The target is an RNA-binding S4 domain-containing protein from Flavobacteriales; the sequence shown may be one domain of it.

Target sequence: MRVDKYLWCIRVFKTRSISAAACKSGKVQVGGEQVKASFEVRAGQEISIRKGPIHFKWQVLSIPKNRVGPKLVEEYAVDRTDPMELEKLKLLQAAQTETRRNKLGRPTKKDRRDLDKFFD

Starting antibody Fv, VH then VL, with residues numbered sequentially along each chain: VH: EVQLVQSGPELKKPGASVKVSCKASGYTSTRFYVNWVRQAPGQGLEWMGWIRMSRGKPTYADDFKGRFVFSLDTSVSTAYLQISSLKAEDTAVYYCERHGSKSNWGQGTLVTVSS VL: DIQVTQSPSSLSASVGDRVTITCITSTDTNNAPNWYQQKPGKVPKLLISGDTTLQPGVPSRFSGSGSGTDFTLTISSLQPEDVATYYCLQFRPNLNTFGQGTKVEIK

In silico complex, binder last:
């Protein structure tokens, strides 16, 4: 299975187009090397994904047939993201929520879209 | 830093039960698996199965379906291995391994089953 | 029914030698295995994940490679601290499997 499809299947990316674009822009690595969207995934491989300032890491357990539901992701991949990256993520999420509260009390459509892009 | 601390050694008779604990300390993330691995004296490593700390759903290797039960207490970040109807061939060191951002191993728990 | 066999079962080599350990499966598992080191009297340690990814703090003399049914752990220049038993772990749905291990000693 292509890595762009795999990352979409395990819900790292919302769409296959977003996943393929991440590969083309060099945000996806296997074994420390940038990979093309067509890279063939094997069980056991570690895939690194950069989303903004956060570096995510997943190890492949098995290859699904298609996109899986959120509760099934853990049957196919294990989250190997550094705890320090997860703490950065929590801090960024908290800061963005506080900024929205301080401005208007509720997020604007633009603010929500910006948050979605950051976490995609 | 995550550390895994296992319960102490156990000496049991055939037919008894044992419960090995594996406590994760250092931080409260639950986005990892706990692998259970057996090593009989002088033998190699045997993968028994795993349990995800966030959801508590175990998966067992075929040879460990039945008498072996994995469980969690998320309030104290502890995974458990319970072995019922103990047999002499259950004598081994039992390891828990955190499989997440890093691979961290507990120190092992020697379970000895002897008449 | 997939069997995972390591070759050799044991070896003895001199400091500075190139050491090669092979993990062989009975069928093509399309795998990228983990490699573990267990020094005498110590707990196992992950050296390499996903066939080729060195873990933090692991010396660059260790490398993994392979495809199909044959996967290899290489120590480019054996050191005294590398005396250990080495295990591959094959990934499969509900049946991850260790090889039987390869014991490495110094002559």
């Amino acid at each position: 299975m292509r890595v762009d499809k795999y990352l979409w299947c395990i819900r790292v990316f919302k769409t296959r187009s977003i996943s393929a674009a991440a590969c083309k822009s060099g945000k996806v690595q296997v074994g420390g090397e940038q990979v093309k969207a067509s890279f063939e995934v094997r069980a056991g491989q570690e895939i690194s994904i950069r989303k903004g300032p956060i570096h995510f890491k997943w190890q492949v357990l098995s290859i699904p047939k298609n996109r899986v539901g959120p509760k099934l992701v853990e049957e196919y991949a294990v989250d190997r993201t550094d705890p320090m990256e997860l703490e950065k993520l929590k801090l960024l999420q908290a800061a963005q929520t506080e900024t929205r509260r301080n401005k208007l009390g509720r997020p604007t459509k633009k603010d929500r879209r910006d948050l979605d892009k950051f976490f995609d | 830093e995550v550390q895994l601390v296992q319960s102490g050694p156990e000496l049991k008779k055939p037919g008894a039960s044992v419960k090995v604990s594996c406590k994760a300390s250092g931080y409260t993330s639950t986005r990892f698996y706990v692998n259970w691995v057996r090593q009989a004296p002088g033998q190699g490593l045997e993968w028994m199965g795993w349990i995800r700390m966030s959801r508590g759903k175990p998966t067992y290797a075929d040879d460990f379906k039945g008498r072996f039960v994995f469980s969690l207490d998320t309030s104290v970040s502890t995974a458990y291995l319970q072995i019922s109807s103990l047999k002499a061939e259950d004598t081994a060191v039992y390891y828990c391994e955190r499989h997440g951002s890093k691979s961290n191993w507990g120190q092992g728990t020697l379970v000895t089953v002897s008449s | 029914d997939i069997q995972v066999t390591q070759s050799p079962s044991s070896l003895s080599a001199s400091v500075g030698d190139r050491v090669t350990i092979t993990c062989i499966t009975s069928t093509d598992t399309n795998n990228a295995p983990n490699w573990y080191q267990q020094k005498p009297g110590k707990v196992p340690k992950l050296l390499i994940s996903g066939d080729t990814t060195l873990q933090p703090g692991v010396p660059s003399r260790f490398s993994g490679s392979g495809s199909g049914t044959d996967f290899t752990l290489t120590i480019s220049s054996l050191q005294p601290e590398d005396v250990a038993t080495y295990y591959c772990l094959q990934f499969r749905p509900n049946l991850n499997t260790f090889g039987q291990g390869t014991k490495v000693e110094i002559k």

Every structure and every binding outcome here is computed, not measured, and any of them could be mistaken.

## Variant 1: VH Y27→R with VH S101→A

Claim: the variant with VH Y27→R (CDR-H1) and VH S101→A (CDR-H3) and the reference, here the starting design, bind the target about equally. True or false?

Result: False; the variant is predicted to bind far worse. In the reference, Y27 lies against the target's P83 and S101 sits against the target's D82. The model finds no dependable placement for the variant, so there are no new contacts to read. A plausible reason is that charged arginine is a poorer partner for proline than an aromatic ring. The two edits came together, so neither can be blamed alone. The reference stays.

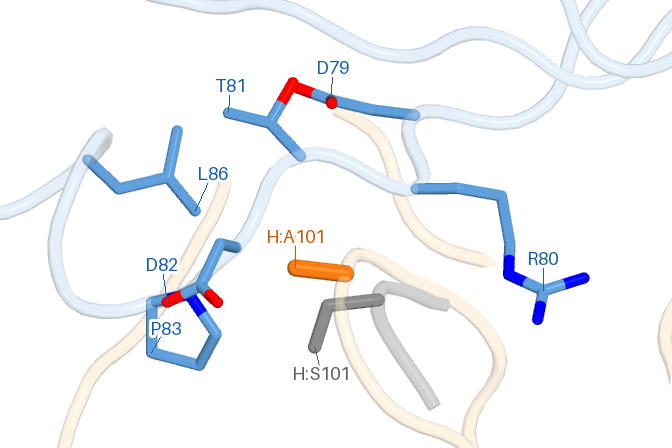
VH S101→A, old side chain in gray and new in orange, with target residues D79, R80, T81, D82, P83 and L86 in blue. Here and below, any dashes link polar atoms that lie close in one sampled model; the description keeps to bonds found in a majority of the models.

## Variant 2: VH R52→E with VL F91→M

Tell me what VH R52→E (CDR-H2) and VL F91→M (CDR-L3) together do to affinity for the target.

Result: They are predicted to lower it, by a large margin. R52 rests on the target's E74 in the reference, while F91 covers the target's A43, G44 and Q59. Again the variant has no reliable modelled pose. The likely trouble at position 52 is charge: glutamate would put a negative group near a negative one. F91→M also gives up an aromatic ring, and the pair doesn't show how much each edit costs. The reference is unchanged.

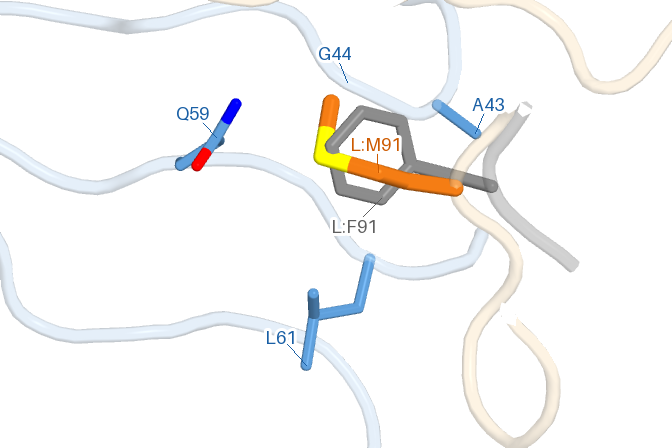
VL F91→M, with the variant laid onto the earlier design's pose, near target residues A43, G44, Q59 and L61.

## Variant 3: VH W50→Y

Gain, loss or no change from VH W50→Y, a single edit in CDR-H2?

Result: Loss, and a large one by prediction. W50 makes only a marginal contact with the target's L61, and the variant can't be placed with confidence. So the contacts alone don't explain the size of the drop. Tyrosine is still aromatic, but it is smaller and carries a hydroxyl, which may suit a spot beside leucine less well. The reference keeps its tryptophan.

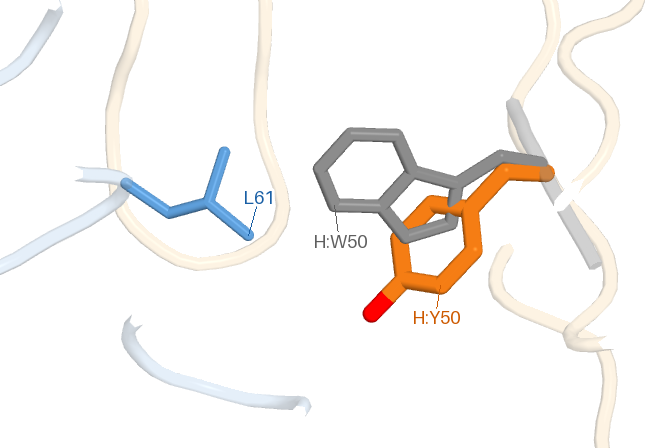
VH W50→Y, with the variant laid onto the earlier design's pose, near target residue L61.

## Variant 4: VH G100→W with VL S49→Y

Claim: the variant with VH G100→W (CDR-H3) and VL S49→Y (framework) and the reference bind the target about equally. True or false?

Result: False; the variant is expected to bind far worse. In the reference, the backbone of G100 hydrogen-bonds to the target's R80, and S49 hydrogen-bonds to the target's E46 while resting against it. Both edits swap a small residue for a large aromatic one, and no trustworthy pose results. Crowding is the natural inference, though which side chain causes it remains open. The reference stays.

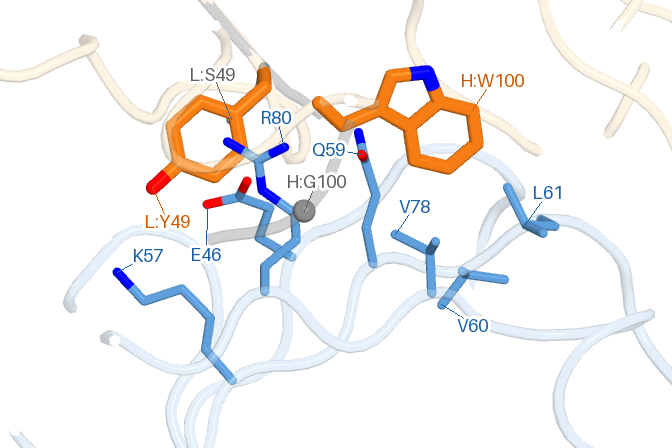
VH G100→W and VL S49→Y, with the variant laid onto the earlier design's pose, near target residues E46, K57, Q59, V60, L61, V78 and R80.

## Variant 5: VL N34→A with VL G50→S

Tell me what VL N34→A (CDR-L1) and VL G50→S (CDR-L2) together do to affinity for the target.

Result: They are predicted to leave it about unchanged. N34 loses its hydrogen bond to the target's Q59, and alanine makes no steady contact. At position 50, a backbone-to-backbone hydrogen bond with the target's G44 gives way to one between S50 and the target's E46. The modelled pose also shifts: VL F91 reaches the target's R80, while VH R55 and VH S101 lose contacts with K71 and D82. Gains and losses may roughly cancel. The reference isn't replaced.

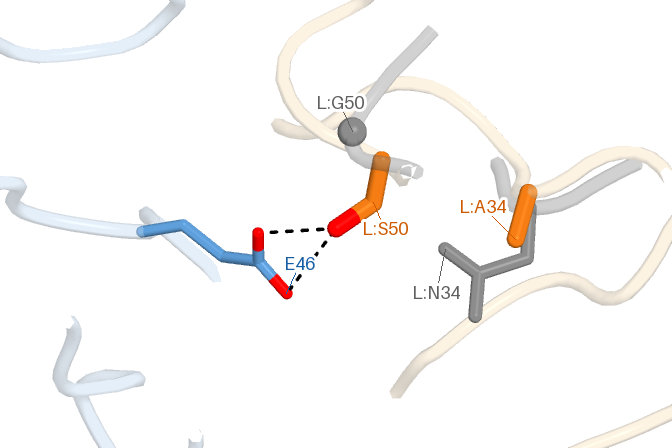
VL G50→S and VL N34→A, with the old binder laid onto the new pose, near target residue E46.

## Variant 6: VH Y27→M with VL A32→L

Gain, loss or no change from VH Y27→M (CDR-H1) combined with VL A32→L (CDR-L1)?

Result: Loss, predicted to be large. Y27 sits on the target's P83. A32 nestles against the target's R42, G44 and Q45 and pairs through its backbone with A43. The variant yields no pose worth trusting. Leucine's extra bulk may not fit where alanine sits so closely, but methionine also removes the aromatic ring at position 27, so the cause is shared or unknown. The reference carries on.

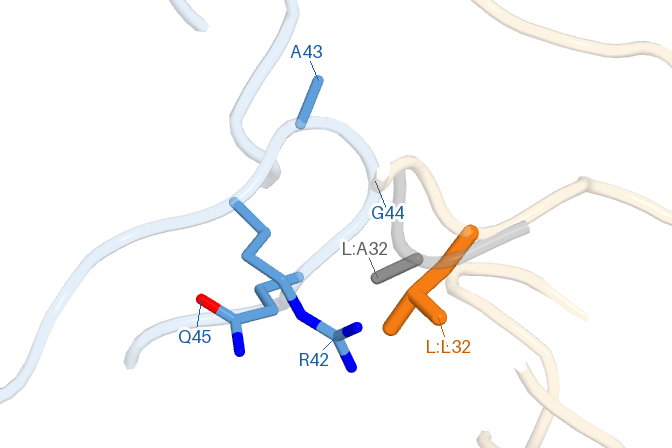
VL A32→L near target residues R42, A43, G44 and Q45.

## Variant 7: VH R52→E with VL P93→A

Claim: the variant with VH R52→E (CDR-H2) and VL P93→A (CDR-L3) and the reference bind the target about equally. True or false?

Result: False; the variant is predicted to bind far worse. P93 only grazes the target's S62, whereas R52 rests on the target's E74. With no confident model of the variant, the new contacts are unknown. Negative charge near E74 is again the likelier problem, since R52→E also appears in variant 2 with a similar outcome. Neither test isolates it, however. The reference stays.

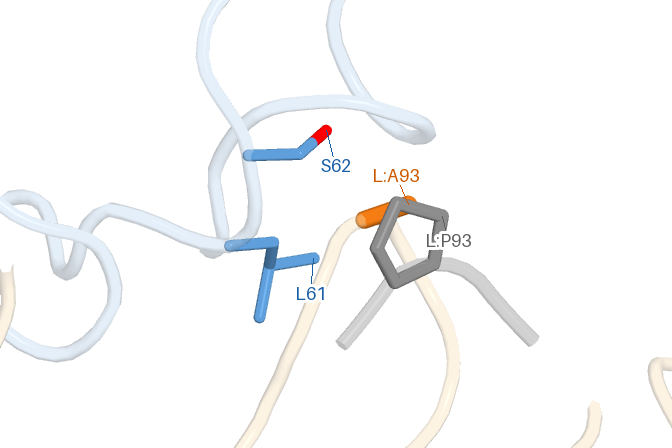
VL P93→A, with the variant laid onto the earlier design's pose, near target residues L61 and S62.

## Variant 8: VL T29→N

Tell me what VL T29→N, a single edit in CDR-L1, does to affinity for the target.

Result: It is expected to leave it about unchanged. Neither threonine nor asparagine makes a lasting contact with the target. Both are polar and uncharged, so little changes at a position that seems to sit outside the working interface. The reference keeps T29.

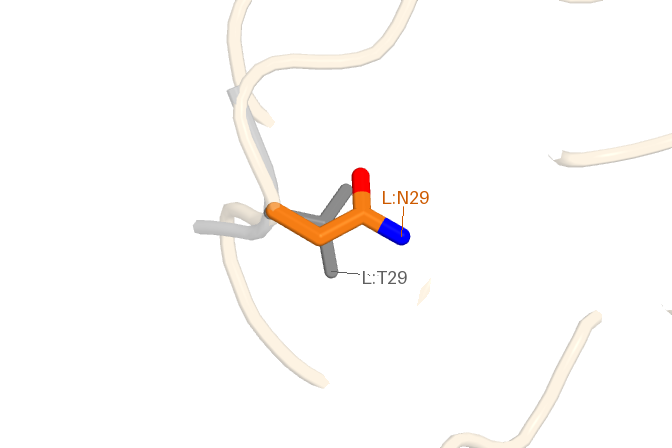
VL T29→N, with no target residue close enough to be drawn.

## Variant 9: VL N30→D

Gain, loss or no change from VL N30→D, a single edit in CDR-L1?

Result: Loss, by prediction. Aspartate might look attractive beside the target's positively charged R42, and D30 does still lie against it, but no salt bridge appears in the model. The backbone-to-backbone hydrogen bond with the target's A43 disappears, and VH R55 loses its bond to the backbone of K71. Those losses probably outweigh any help from the new charge. The reference keeps N30.

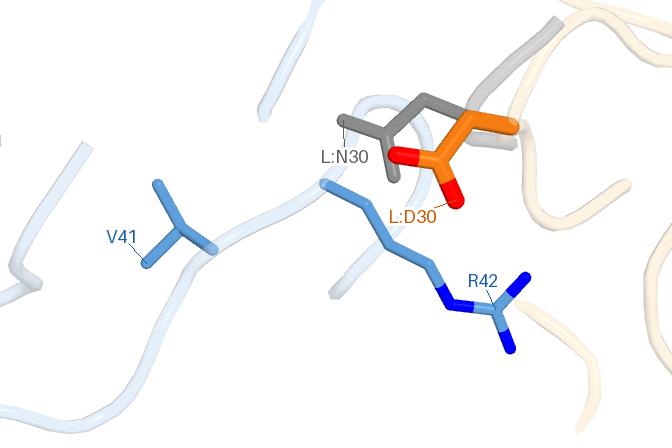
VL N30→D near target residues V41 and R42.

## Variant 10: VH R31→N

Claim: the VH R31→N variant, a single edit in CDR-H1, and the reference bind the target about equally. True or false?

Result: False; the variant is predicted to bind far worse. R31 forms a salt bridge with the target's D79. Asparagine is polar but uncharged, so it can't replace that attraction, which is the likely reason for the drop. The variant has no reliable pose, but with only one edit the computed loss belongs to this position. The reference keeps its arginine.

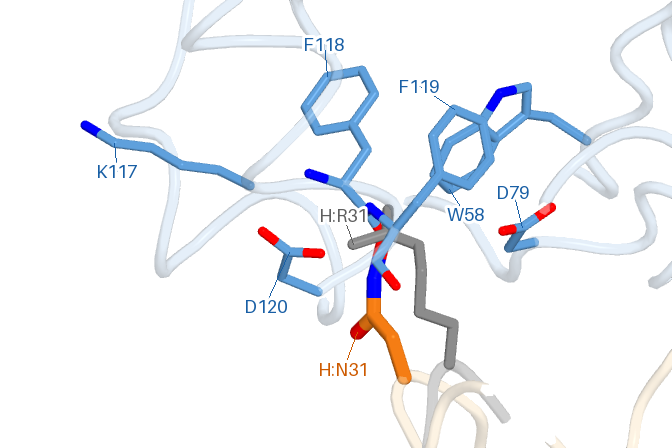
VH R31→N near target residues W58, D79, K117, F118, F119 and D120.

## Variant 11: VH Y33→L

Tell me what VH Y33→L, a single edit in CDR-H1, does to affinity for the target.

Result: It is predicted to raise it. Y33 lies against the target's V78; L33 keeps that contact and adds L61. A purely nonpolar side chain probably suits these two nonpolar neighbors better than tyrosine with its hydroxyl. VH S101 loses its contact with the target's D82, evidently an affordable price. This variant becomes the new reference, so L33 is carried forward.

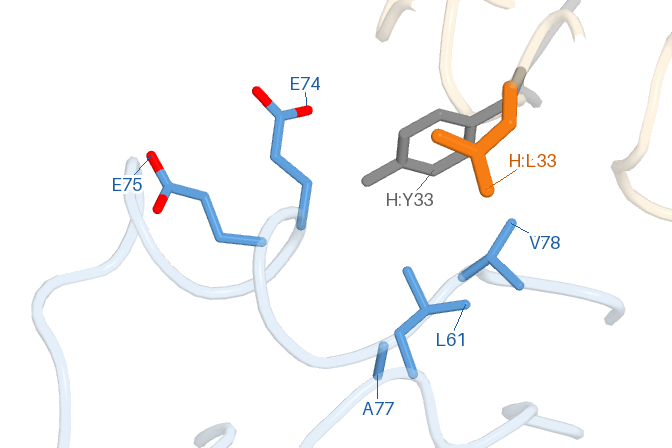
VH Y33→L near target residues L61, E74, E75, A77 and V78.

## Variant 12: VL Q55→E

Gain, loss or no change from VL Q55→E, a single edit in CDR-L2?

Result: Gain, by prediction. In the reference, Q55 hydrogen-bonds to the target's R80. E55 forms a salt bridge with that arginine, and this stronger attraction probably outweighs the nearby negative charge of the target's E46. Elsewhere, VH R55 settles on E74, VH H99 on R80, and VL S49 bonds to Q59, while VL G50 loses its backbone pairing with G44. The variant becomes the reference, now with L33 and E55.

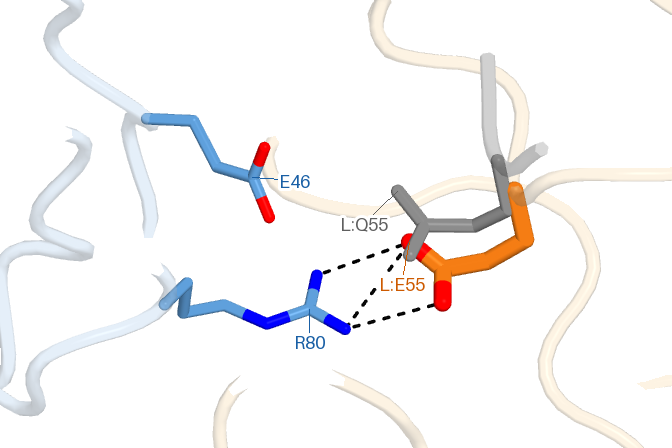
VL Q55→E near target residues E46 and R80.

## Variant 13: VH R52→I with VH S101→G

Claim: the variant with VH R52→I (CDR-H2) and VH S101→G (CDR-H3) and the reference bind the target about equally. True or false?

Result: False; the variant is predicted to bind better. R52 had been hydrogen-bonding to the backbone of the target's E74 and E75; I52 gives that up but still covers both. S101 had touched P83; G101 instead pairs backbone to backbone with D79, and VH K102 takes over at P83. VL N31 also gains contact with A43, as VL N30 loses its bonds to V41 and A43. The new backbone pairing may help, but the edits' shares can't be separated. The variant becomes the reference, carrying I52 and G101 forward.

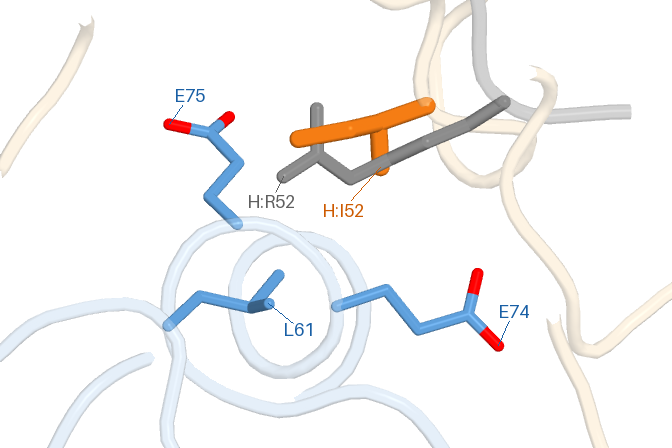
VH R52→I near target residues L61, E74 and E75.

## Variant 14: VL G50→N

Tell me what VL G50→N, a single edit in CDR-L2, does to affinity for the target.

Result: It is predicted to lower it, by a large margin. This is instructive, because N50 gains contacts: its side chain hydrogen-bonds to the backbone of the target's G44 and rests on E46. Meanwhile VL A32 loses its backbone pairing with A43, and VL D51 ends up near E46, where like charges repel. That disruption may cost more than the new bonds return, although the contacts don't fully account for so large a drop. The reference keeps G50.

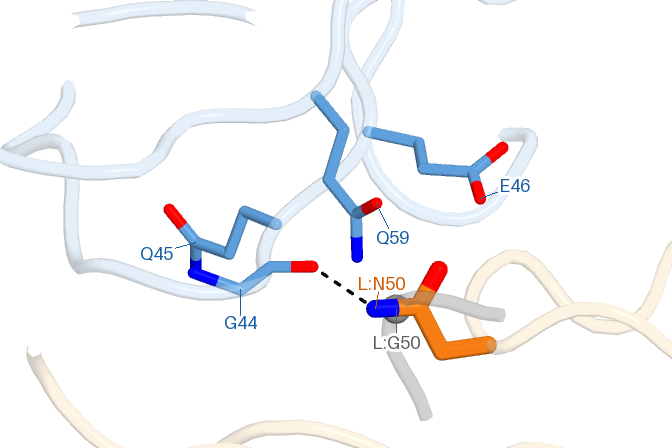
VL G50→N near target residues G44, Q45, E46 and Q59.

## Variant 15: VH S54→T with VH S103→A

Gain, loss or no change from VH S54→T (CDR-H2) combined with VH S103→A (CDR-H3)?

Result: Loss, by prediction. The backbone of S54 hydrogen-bonds to the target's E74; T54 only rests against that residue. Position 103 stays at the edge of R80 either way. L33 also loses L61, and K102 loses P83. Threonine's added bulk may disturb the backbone bond, but the pairing leaves that unproven. The reference stays.

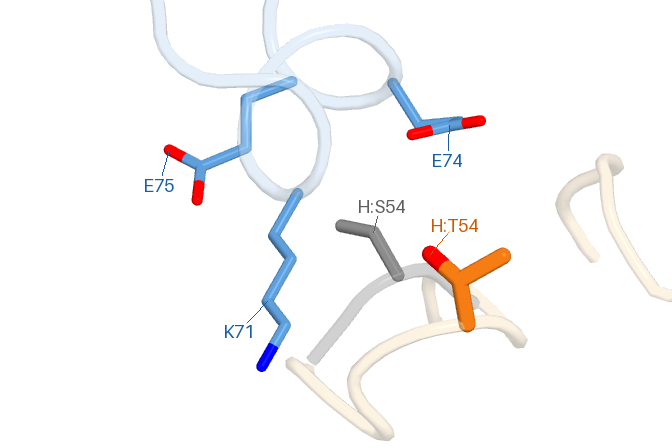
VH S54→T near target residues K71, E74 and E75.

## Variant 16: VH I52→V with VH G101→L

Claim: the variant with VH I52→V (CDR-H2) and VH G101→L (CDR-H3) and the reference bind the target about equally. True or false?

Result: False; the variant is predicted to bind worse. V52 still reaches the target's E75 but no longer E74, as might be expected of a shorter side chain. L101 keeps the backbone pairing with D79 and adds contacts with D79, T81 and L86, yet K102 loses P83. More contact at one position doesn't guarantee a better computed result, and the two edits can't be judged separately. The reference stays.

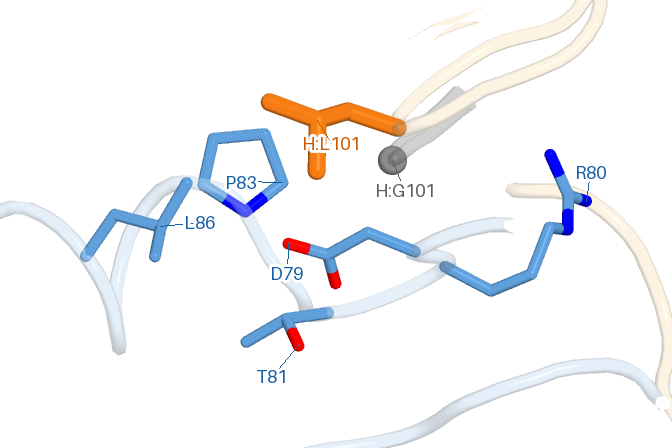
VH G101→L near target residues D79, R80, T81, P83 and L86.

## The best design

The overall best is variant 13, which carries VH Y33→L, VH R52→I, VH S101→G and VL Q55→E. It is predicted to bind far better than the starting design.

Best design, VH then VL: VH: EVQLVQSGPELKKPGASVKVSCKASGYTSTRFLVNWVRQAPGQGLEWMGWIIMSRGKPTYADDFKGRFVFSLDTSVSTAYLQISSLKAEDTAVYYCERHGGKSNWGQGTLVTVSS VL: DIQVTQSPSSLSASVGDRVTITCITSTDTNNAPNWYQQKPGKVPKLLISGDTTLEPGVPSRFSGSGSGTDFTLTISSLQPEDVATYYCLQFRPNLNTFGQGTKVEIK

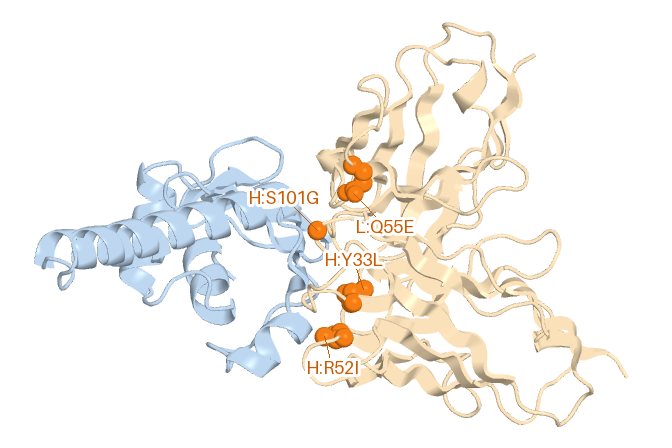
The whole final complex, target in pale blue and binder in pale orange, with the side chains that differ from the start as orange spheres.

## What this target wants from a binder

The predictions favor matching charge precisely. VH 31 wants arginine opposite the target's D79, and VL 55 wants glutamate opposite R80. Acidic residues need care elsewhere: glutamate at VH 52, near E74 and E75, falls far behind in both pairs that include it, and aspartate at VL 30 does worse on its own.

On the nonpolar side, VH 33 favors leucine against L61 and V78, and VH 50 favors tryptophan over tyrosine. Isoleucine at VH 52 belongs to a winning pair, while valine there belongs to a losing one. Tyrosine at VH 27 and phenylalanine at VL 91 look worth keeping, though their replacements were only tested in pairs.

Small residues seem to matter where the backbone does the binding. Glycine is the safer choice at VH 100 and 101, with the evidence again coming from pairs. At VL 50, asparagine alone is predicted to be very costly, yet serine, paired with N34→A in the starting design, is about neutral. The computed results therefore advise against bulk at these tight positions, and against trusting a new contact before checking what it displaces. VL 29, which doesn't touch the target, appears tolerant of a small polar change.